Antibody substitutions against a Cryptosporidium glutaredoxin domain-containing protein

The target is a glutaredoxin domain-containing protein from Cryptosporidium.

Target sequence: MNSIKLLVESFISSGDICVISKSYCPYCIKAINSLKSAGYSPLVMQIDGRVDTKEIQDYCRELTGSGTVPRVFVKGRFIGGCDDTLKLLEDGSLSSFVETI

Starting antibody Fv, numbered sequentially along each chain: VH: EVQLQESGPSLVKPSQTLSLTCSVTGDSVSSKLWSWIRKFPGNKLEYMGYILLSGGAVYHPSLKSRISITRDTSKNQYYLQLNSVTTEDTATYYCASWTLVVWGAGTTVTVSS VL: DIVLTQSPATLSVTPGDSVSLSCRASQSVVKALHWYQQKSHESPRLLIKYASKSVSGIPSRFSGSGSGTDFTLSINSVETEDFGMYFCQQTKNVIPTFGGGTKLEIK

Co-folded model of the target and the binder:
């Protein structure tokens, strides 16, 4: 079993909302701040500056179809990047995903 | 009330492309995440993939090389395309909401010469 | 991938019996395990979410238990409309997987 797979899967199952992020990425900052402003407490894994950043992004590509950041998960399930998250927040849909799942 | 209805061919020849449509009523196709699931003969269920609000899609690893899930907001539909089918793709295909609470009635597709 | 193994494959009962259906996961899914019913010529119907949480509109005779790798769906006093297929499903992975199903049939 791949140690990167264990790392990522353990993280994305660790809270209601989990974000794989790079600390300098404007889309990551926007998604995280928008989630916080809406009253959520996302858990964040900052992957920049790690030795294994590329391997994490490669696994995210396998898992979600893209290695870009942010990667946003609700109760272990992938809901999208920044644009996807903002649309769910904009129409109020995200709360039903957290509560229903 | 959200309703989903599958449509498409019931018979497809090996090596061809299977194309299915899910028509969505009672909600916008672009406002939710939507799934395709199939049930094989012998009652095995496989989650094939889903479409994101952005229009990107997430696929089962075994299908990635030959599957496409897309949508058309103007028709309020989303689609399954499965390339290079074999008899092992014979199944009942369902569209469903991402939460798997709302399902279509299913459409049976046979892959045969 | 997380494999879900359901047992028994077929369970024959008389209406009024109480039964338990088993789902075993190849690795821990914590509580991310859900149960579906599928009757002939119908689409699947969610019965229990997150191992033991009730779903609106589902009769109280359906209940679920378990955590980690071992999960049980219980039906207290089976009714004639309960016959059909029962599937477990895990959502710990981004792409969910289903168990092979248990057929509940009349004895």
């Amino acid at each position: 079993m791949n140690s990167i797979k264990l790392l990522v899967e353990s993280f994305i199952s660790s809270g209601d909302i989990c974000v794989i992020s790079k600390s300098y990425c404007p889309y990551c900052i926007k998604a995280i701040n928008s989630l916080k402003s809406a009253g959520y407490s996302p858990l964040v894994m900052q992957i920049d500056g790690r030795v294994d950043t590329k391997e994490i992004q490669d696994y995210c590509r396998e898992l979600t179809g893209s290695g870009t950041v942010p990667r946003v998960f609700v109760k272990g399930r992938f809901i999208g990047g920044c644009d996807d998250t903002l649309k769910l927040l904009e129409d109020g849909s995200l709360s039903s995903f957290v509560e229903t799942i | 009330e959200v309703q989903l209805q599958e449509s498409g061919p019931s018979l497809v020849k090996p090596s061809q492309t299977l194309s299915l449509t899910c028509s969505v009523t009672g909600d916008s196709v672009s406002s939710k995440l939507w799934s395709w699931i199939r049930k094989f003969p012998g009652n095995k269920l496989e989650y094939m993939g889903y479409i994101l609000l952005s229009g990107g899609a997430v696929y089962h690893p075994s299908l990635k090389s030959r599957i496409s899930i897309t949508r058309d907001t103007s028709k309020n539909q989303y689609y399954l395309q499965l390339n290079s089918v074999t008899t092992e793709d014979t199944a009942t295909y369902y569209c469903a909401s991402w939460t798997l609470v709302v399902w279509g009635a299913g459409t049976t597709v046979t892959v045969s010469s | 991938d997380i494999v879900l193994t359901q047992s028994p494959a077929t369970l024959s009962v008389t209406p009024g019996d109480s039964v338990s259906l088993s789902c075993r996961a190849s690795q821990s899914v914590v509580k991310a395990l859900h149960w579906y019913q599928q009757k002939s010529h119908e689409s699947p119907r969610l019965l229990i979410k997150y191992a033991s949480k009730s779903v609106s509109g589902i009769p109280s005779r359906f209940s679920g238990s378990g955590s980690g790798t071992d999960f049980t769906l219980s039906i207290n006093s089976v009714e004639t409309e309960d016959f059909g297929m029962y599937f477990c499903q895990q959502t710990k992975n981004v792409i969910p997987t289903f168990g092979g199903g248990t057929k509940l049939e009349i004895k």

All structures and outcomes here are computed, and no experiment supports the statements about binding.

1. In the starting design, the first parent, light-chain Tyr50 in CDR-L2 rests against target Ile101. What does Tyr50Met do? Prediction: The substitution is predicted to be tolerated, with no gain, so the parent stays. Methionine keeps the Ile101 contact, suggesting that a ring is unnecessary here.

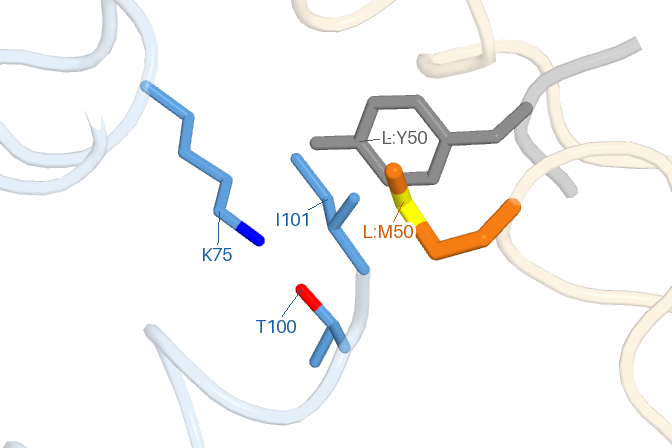
Light-chain Tyr50Met near target Thr100 and Ile101, with the old side chain gray, the new one orange and target residues blue. In every panel, a dashed line is a polar contact in that particular model; the text counts only contacts that most of the models share.

2. Heavy-chain Tyr50 in CDR-H2 hydrogen-bonds to the backbone of target Phe78, a strand residue. How does Tyr50Ile fare? Prediction: This design is far less likely to bind, by the model, and is dropped. It has no reliable placement on the target, plausibly because isoleucine lacks tyrosine's reach and hydroxyl.

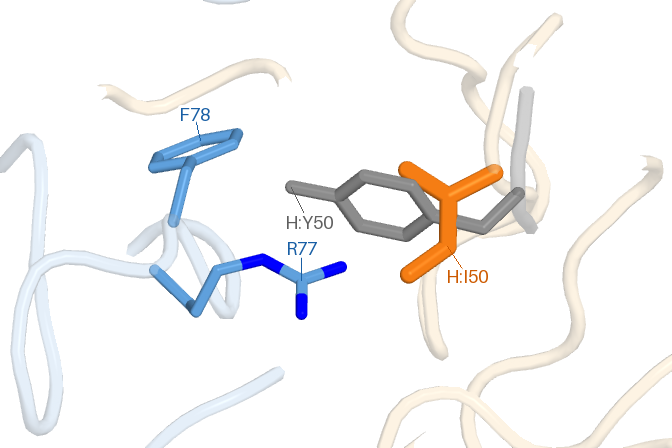
Heavy-chain Tyr50Ile with target Arg77 and Phe78.

3. Light-chain Asn93 in CDR-L3 only grazes target Glu9 and Gly76. What follows from Asn93Arg? Prediction: The design is expected to be a stronger binder and becomes the parent. Arginine forms a salt bridge with Glu9, probably because its long, positive side chain spans a gap that asparagine cannot.

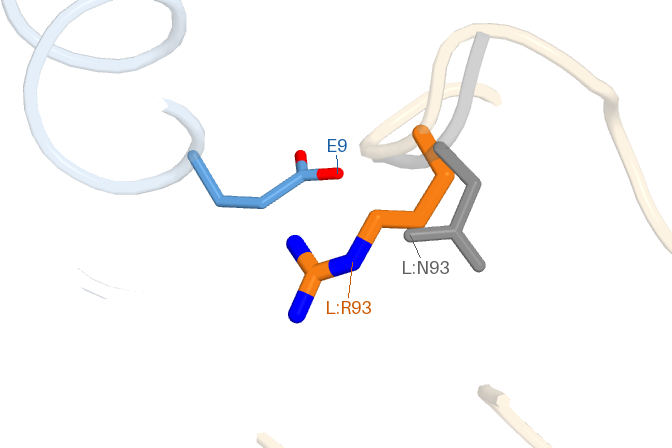
Light-chain Asn93Arg with target Glu9.

4. Heavy-chain Leu52 in CDR-H2 lies against target Phe78, Ile79 and Gly80. What is the effect of Leu52Phe? Prediction: It is predicted to be severely damaging, and the parent stands. Phenylalanine still touches Phe78 and Gly80 but trades Ile79 for Asp84, suggesting that the ring is too bulky to settle against the strand.

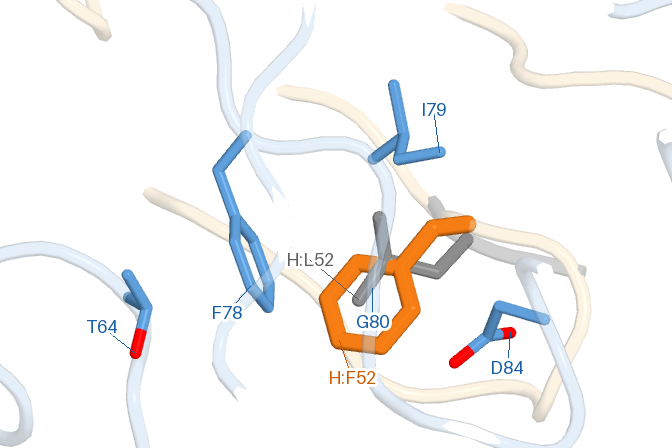
Heavy-chain Leu52Phe with target Phe78, Ile79, Gly80 and Asp84.

5. In the current parent, light-chain Tyr50 touches target Thr100. Light-chain Val94 in CDR-L3 nestles against target Leu63, Phe73 and Phe78, and its backbone hydrogen-bonds to Arg77. How does light-chain Tyr50His + Val94Ile compare? Prediction: A weaker binder is expected, so neither is kept. Histidine contacts target Ile101 and bonds to its backbone. Isoleucine retains the hydrophobic contacts but loses the Arg77 bond, while heavy-chain Trp98 gains one. Light-chain Pro96 also leaves Arg77, and heavy-chain Val58 leaves target Thr64. The larger isoleucine may shift the interface, though either substitution could be responsible.

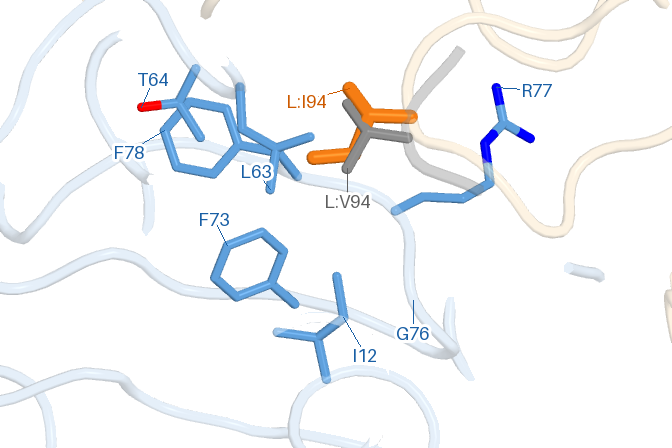
Light-chain Val94Ile with target Leu63, Phe73, Arg77 and Phe78.

6. In CDR-H1, heavy-chain Ser31 brushes target Asp91, and Leu33 contacts target Phe97. What happens with Ser31Gly + Leu33Thr? Prediction: By the model, the design is much less likely to bind, and it is set aside. Glycine still skims Asp91, while the shorter, more polar threonine holds no lasting contact. Lost hydrophobic packing is a plausible cause, but glycine could also loosen the loop.

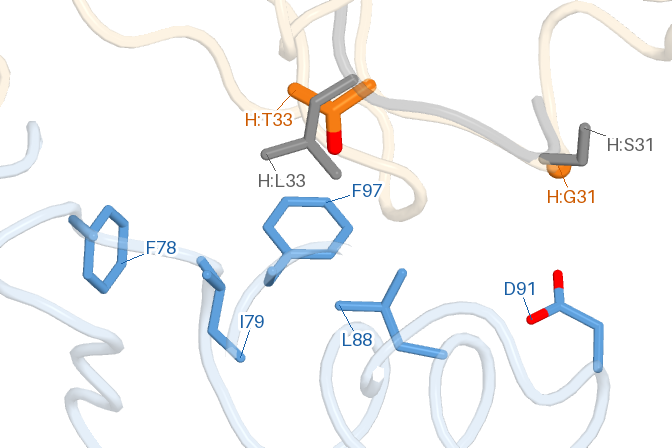
Heavy-chain Ser31Gly + Leu33Thr with target Leu88, Asp91 and Phe97.

7. Heavy-chain Leu52 meets target Phe78, Ile79 and Gly80, and light-chain Lys92 in CDR-L3 meets target Ser13. What comes of heavy-chain Leu52Val + light-chain Lys92Arg? Prediction: The pair is predicted to be advantageous, and both are carried forward. Valine keeps Phe78 and Ile79, arginine keeps Ser13, and heavy-chain Leu33 now also reaches target Leu88. The compact valine may allow a closer fit, but the two contributions cannot be separated.

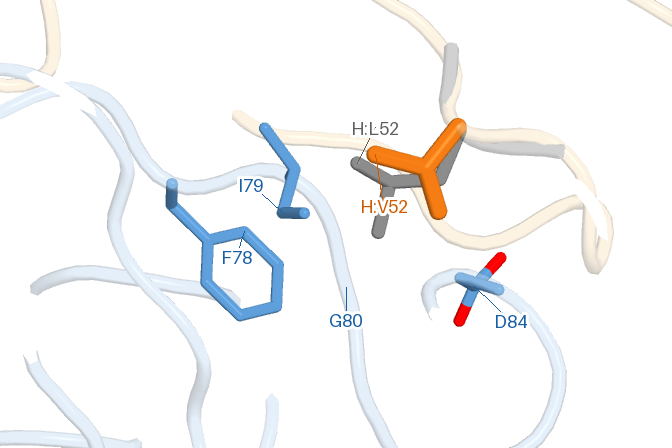
Heavy-chain Leu52Val with target Phe78, Ile79 and Gly80.

8. Heavy-chain Val58 in CDR-H2 sits against target Thr64 and Phe78. What does Val58Ala change? Prediction: The design is about as likely to bind, by the model, and the parent stays. Alanine makes only glancing contact with these residues and target Leu63. Gains elsewhere, including a backbone hydrogen bond between light-chain Val94 and target Gly76, may offset the contacts lost here and in both CDR3 loops.

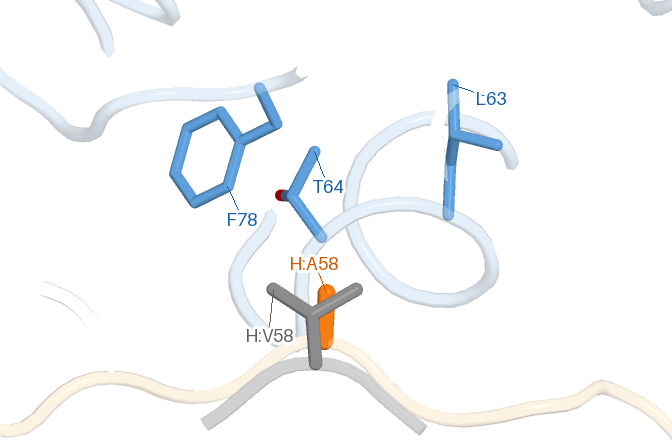
Heavy-chain Val58Ala with target Leu63, Thr64 and Phe78.

9. Heavy-chain Trp98 in CDR-H3 presses against target Arg77, Ile79 and Phe97. How does Trp98Phe perform? Prediction: A stronger binder is expected, and this becomes the parent. Phenylalanine keeps the same partners. Light-chain Val94 gains a backbone hydrogen bond with target Gly76, while light-chain Thr91 loses touch with Arg77. The smaller ring may seat more easily, although the contacts do not clearly explain the gain.

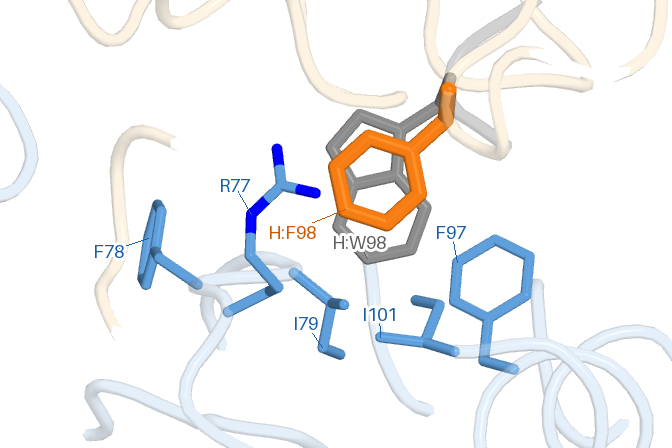
Heavy-chain Trp98Phe with target Arg77, Ile79 and Phe97.

10. Heavy-chain Phe98 covers target Arg77, Ile79 and Phe97. Light-chain Val94 contacts target Leu63, Phe73 and Phe78, with backbone bonds to Gly76 and Arg77. What results from heavy-chain Phe98Gly + light-chain Val94Arg? Prediction: The combination is predicted to be highly damaging and is discarded. No dependable complex emerges. Removing a ring and putting a charge into a hydrophobic patch could each account for this.

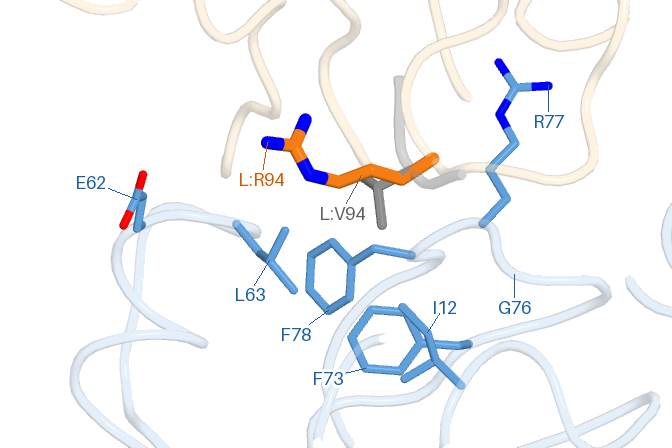
Light-chain Val94Arg with target Leu63, Phe73, Arg77 and Phe78.

11. Heavy-chain Val58 still adjoins target Thr64 and Phe78. What about Val58Phe? Prediction: The design is expected to be a far weaker binder and is dropped. Its position on the target is uncertain. Since alanine is tolerated here, the likely problem is too little room for a ring.

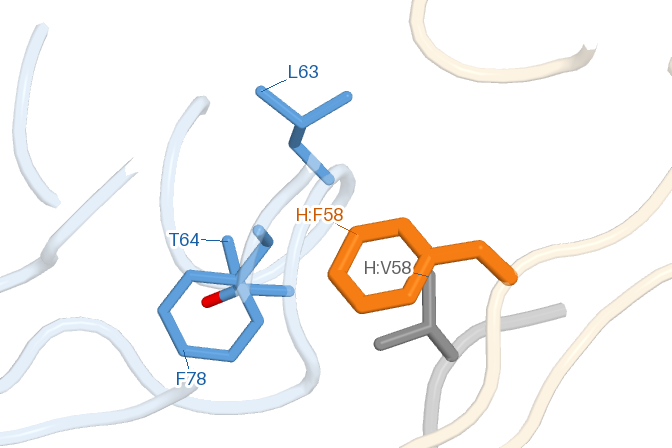
Heavy-chain Val58Phe with target Leu63, Thr64 and Phe78.

12. Heavy-chain Leu33 touches target Leu88 and Phe97. What does Leu33Ile bring? Prediction: It is predicted to be tolerated without benefit, so leucine stays. Isoleucine keeps Phe97 and exchanges Leu88 for Ile79, while heavy-chain Lys32 gains a salt bridge with target Asp91. Either hydrophobic shape appears to suit this surface.

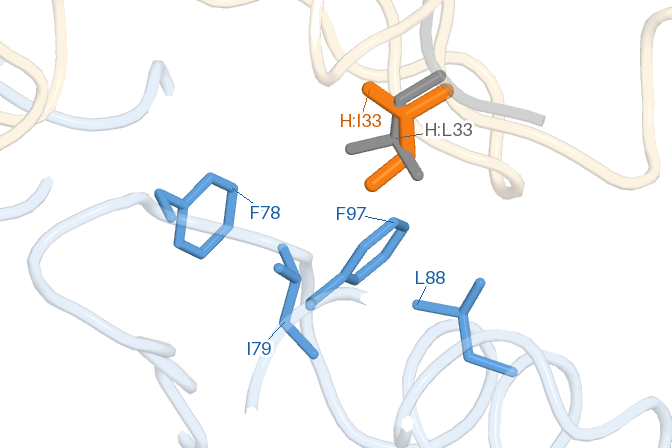
Heavy-chain Leu33Ile with target Ile79, Leu88 and Phe97.

13. Heavy-chain Tyr50 leans on target Phe78 and bonds to its backbone. Light-chain Arg93 pairs with target Glu9 and hydrogen-bonds to Ser13. How does heavy-chain Tyr50Leu + light-chain Arg93Leu fare? Prediction: The model makes binding far less likely, and the parent is retained. It finds no convincing arrangement of the complex. Leucine side chains can make neither polar link, and both losses may matter.

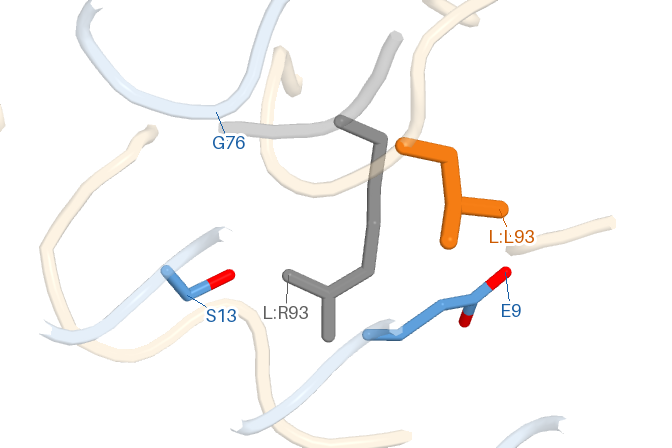
Light-chain Arg93Leu with target Glu9 and Ser13.

14. Heavy-chain Tyr50 holds target Phe78, while heavy-chain Leu53 in CDR-H2 contacts target Lys87 and Leu88 and bonds through its backbone to Asp84. What is the effect of Tyr50Asn + Leu53Gln? Prediction: A much weaker binder is expected, and neither is adopted. Asparagine loses Phe78 and scarcely reaches target Arg77. Glutamine keeps Lys87 and Leu88 but lacks the Asp84 bond, and heavy-chain Phe98 leaves target Ile79. Given design 2, losing tyrosine may be enough, which leaves glutamine's role unresolved.

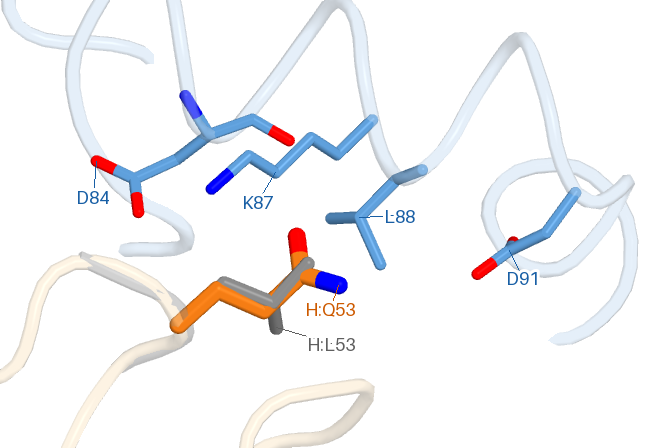
Heavy-chain Leu53Gln with target Asp84, Lys87 and Leu88.

15. Light-chain Tyr50 rests on target Thr100. What does Tyr50Phe do? Prediction: The design is expected to bind about as well, so the parent remains. Phenylalanine keeps Thr100, and light-chain Thr91 regains target Arg77. As with methionine, the hydroxyl appears dispensable here.

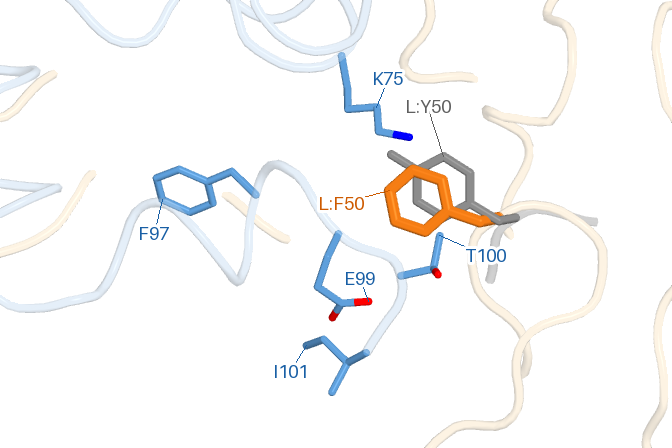
Light-chain Tyr50Phe with target Thr100 and Ile101.

The best overall is design 9, which carries heavy-chain Leu52Val + Trp98Phe and light-chain Lys92Arg + Asn93Arg. It has a confidently modelled interface and is expected to be a far stronger binder than the starting antibody.

Final sequence: VH: EVQLQESGPSLVKPSQTLSLTCSVTGDSVSSKLWSWIRKFPGNKLEYMGYIVLSGGAVYHPSLKSRISITRDTSKNQYYLQLNSVTTEDTATYYCASFTLVVWGAGTTVTVSS VL: DIVLTQSPATLSVTPGDSVSLSCRASQSVVKALHWYQQKSHESPRLLIKYASKSVSGIPSRFSGSGSGTDFTLSINSVETEDFGMYFCQQTRRVIPTFGGGTKLEIK

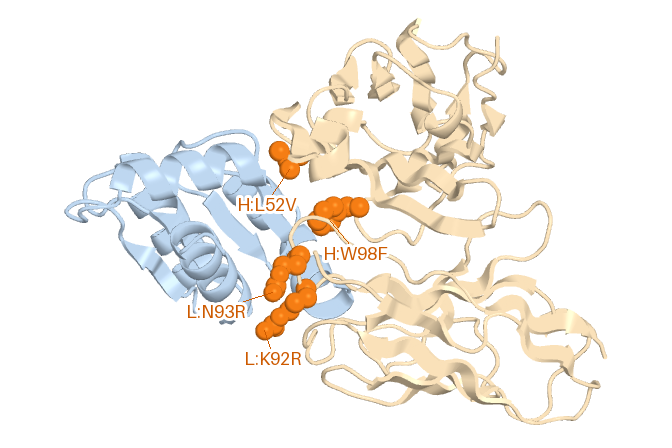
The final complex, with the target pale blue, the antibody pale orange and side chains that differ from the start as orange spheres.

The predictions favor a close hydrophobic fit around the target's Arg77 to Ile79 strand and neighboring helices. On the heavy chain, they favor tyrosine at 50 to bond with the target's Phe78 backbone, phenylalanine over tryptophan at 98, and leucine or isoleucine at 33 against target Phe97. Heavy-chain 52 suits a compact aliphatic residue, and 58 accepts valine or alanine. Heavy-chain Leu53 and Ser54 supply hydrogen bonds to target Asp84.

On the light chain, the predictions favor arginine at 93 opposite target Glu9 and Ser13, and keeping Val94 against target Leu63, Phe73 and Phe78. Support for Arg92 and for Val94 comes only from paired substitutions, while position 50 accepts tyrosine, phenylalanine or methionine. The changes to avoid, by the model, are phenylalanine at heavy-chain 52 or 58 and loss of heavy-chain Tyr50, and, less certainly, a very small or polar side chain at heavy-chain 33 or 98 or a charge at light-chain 94.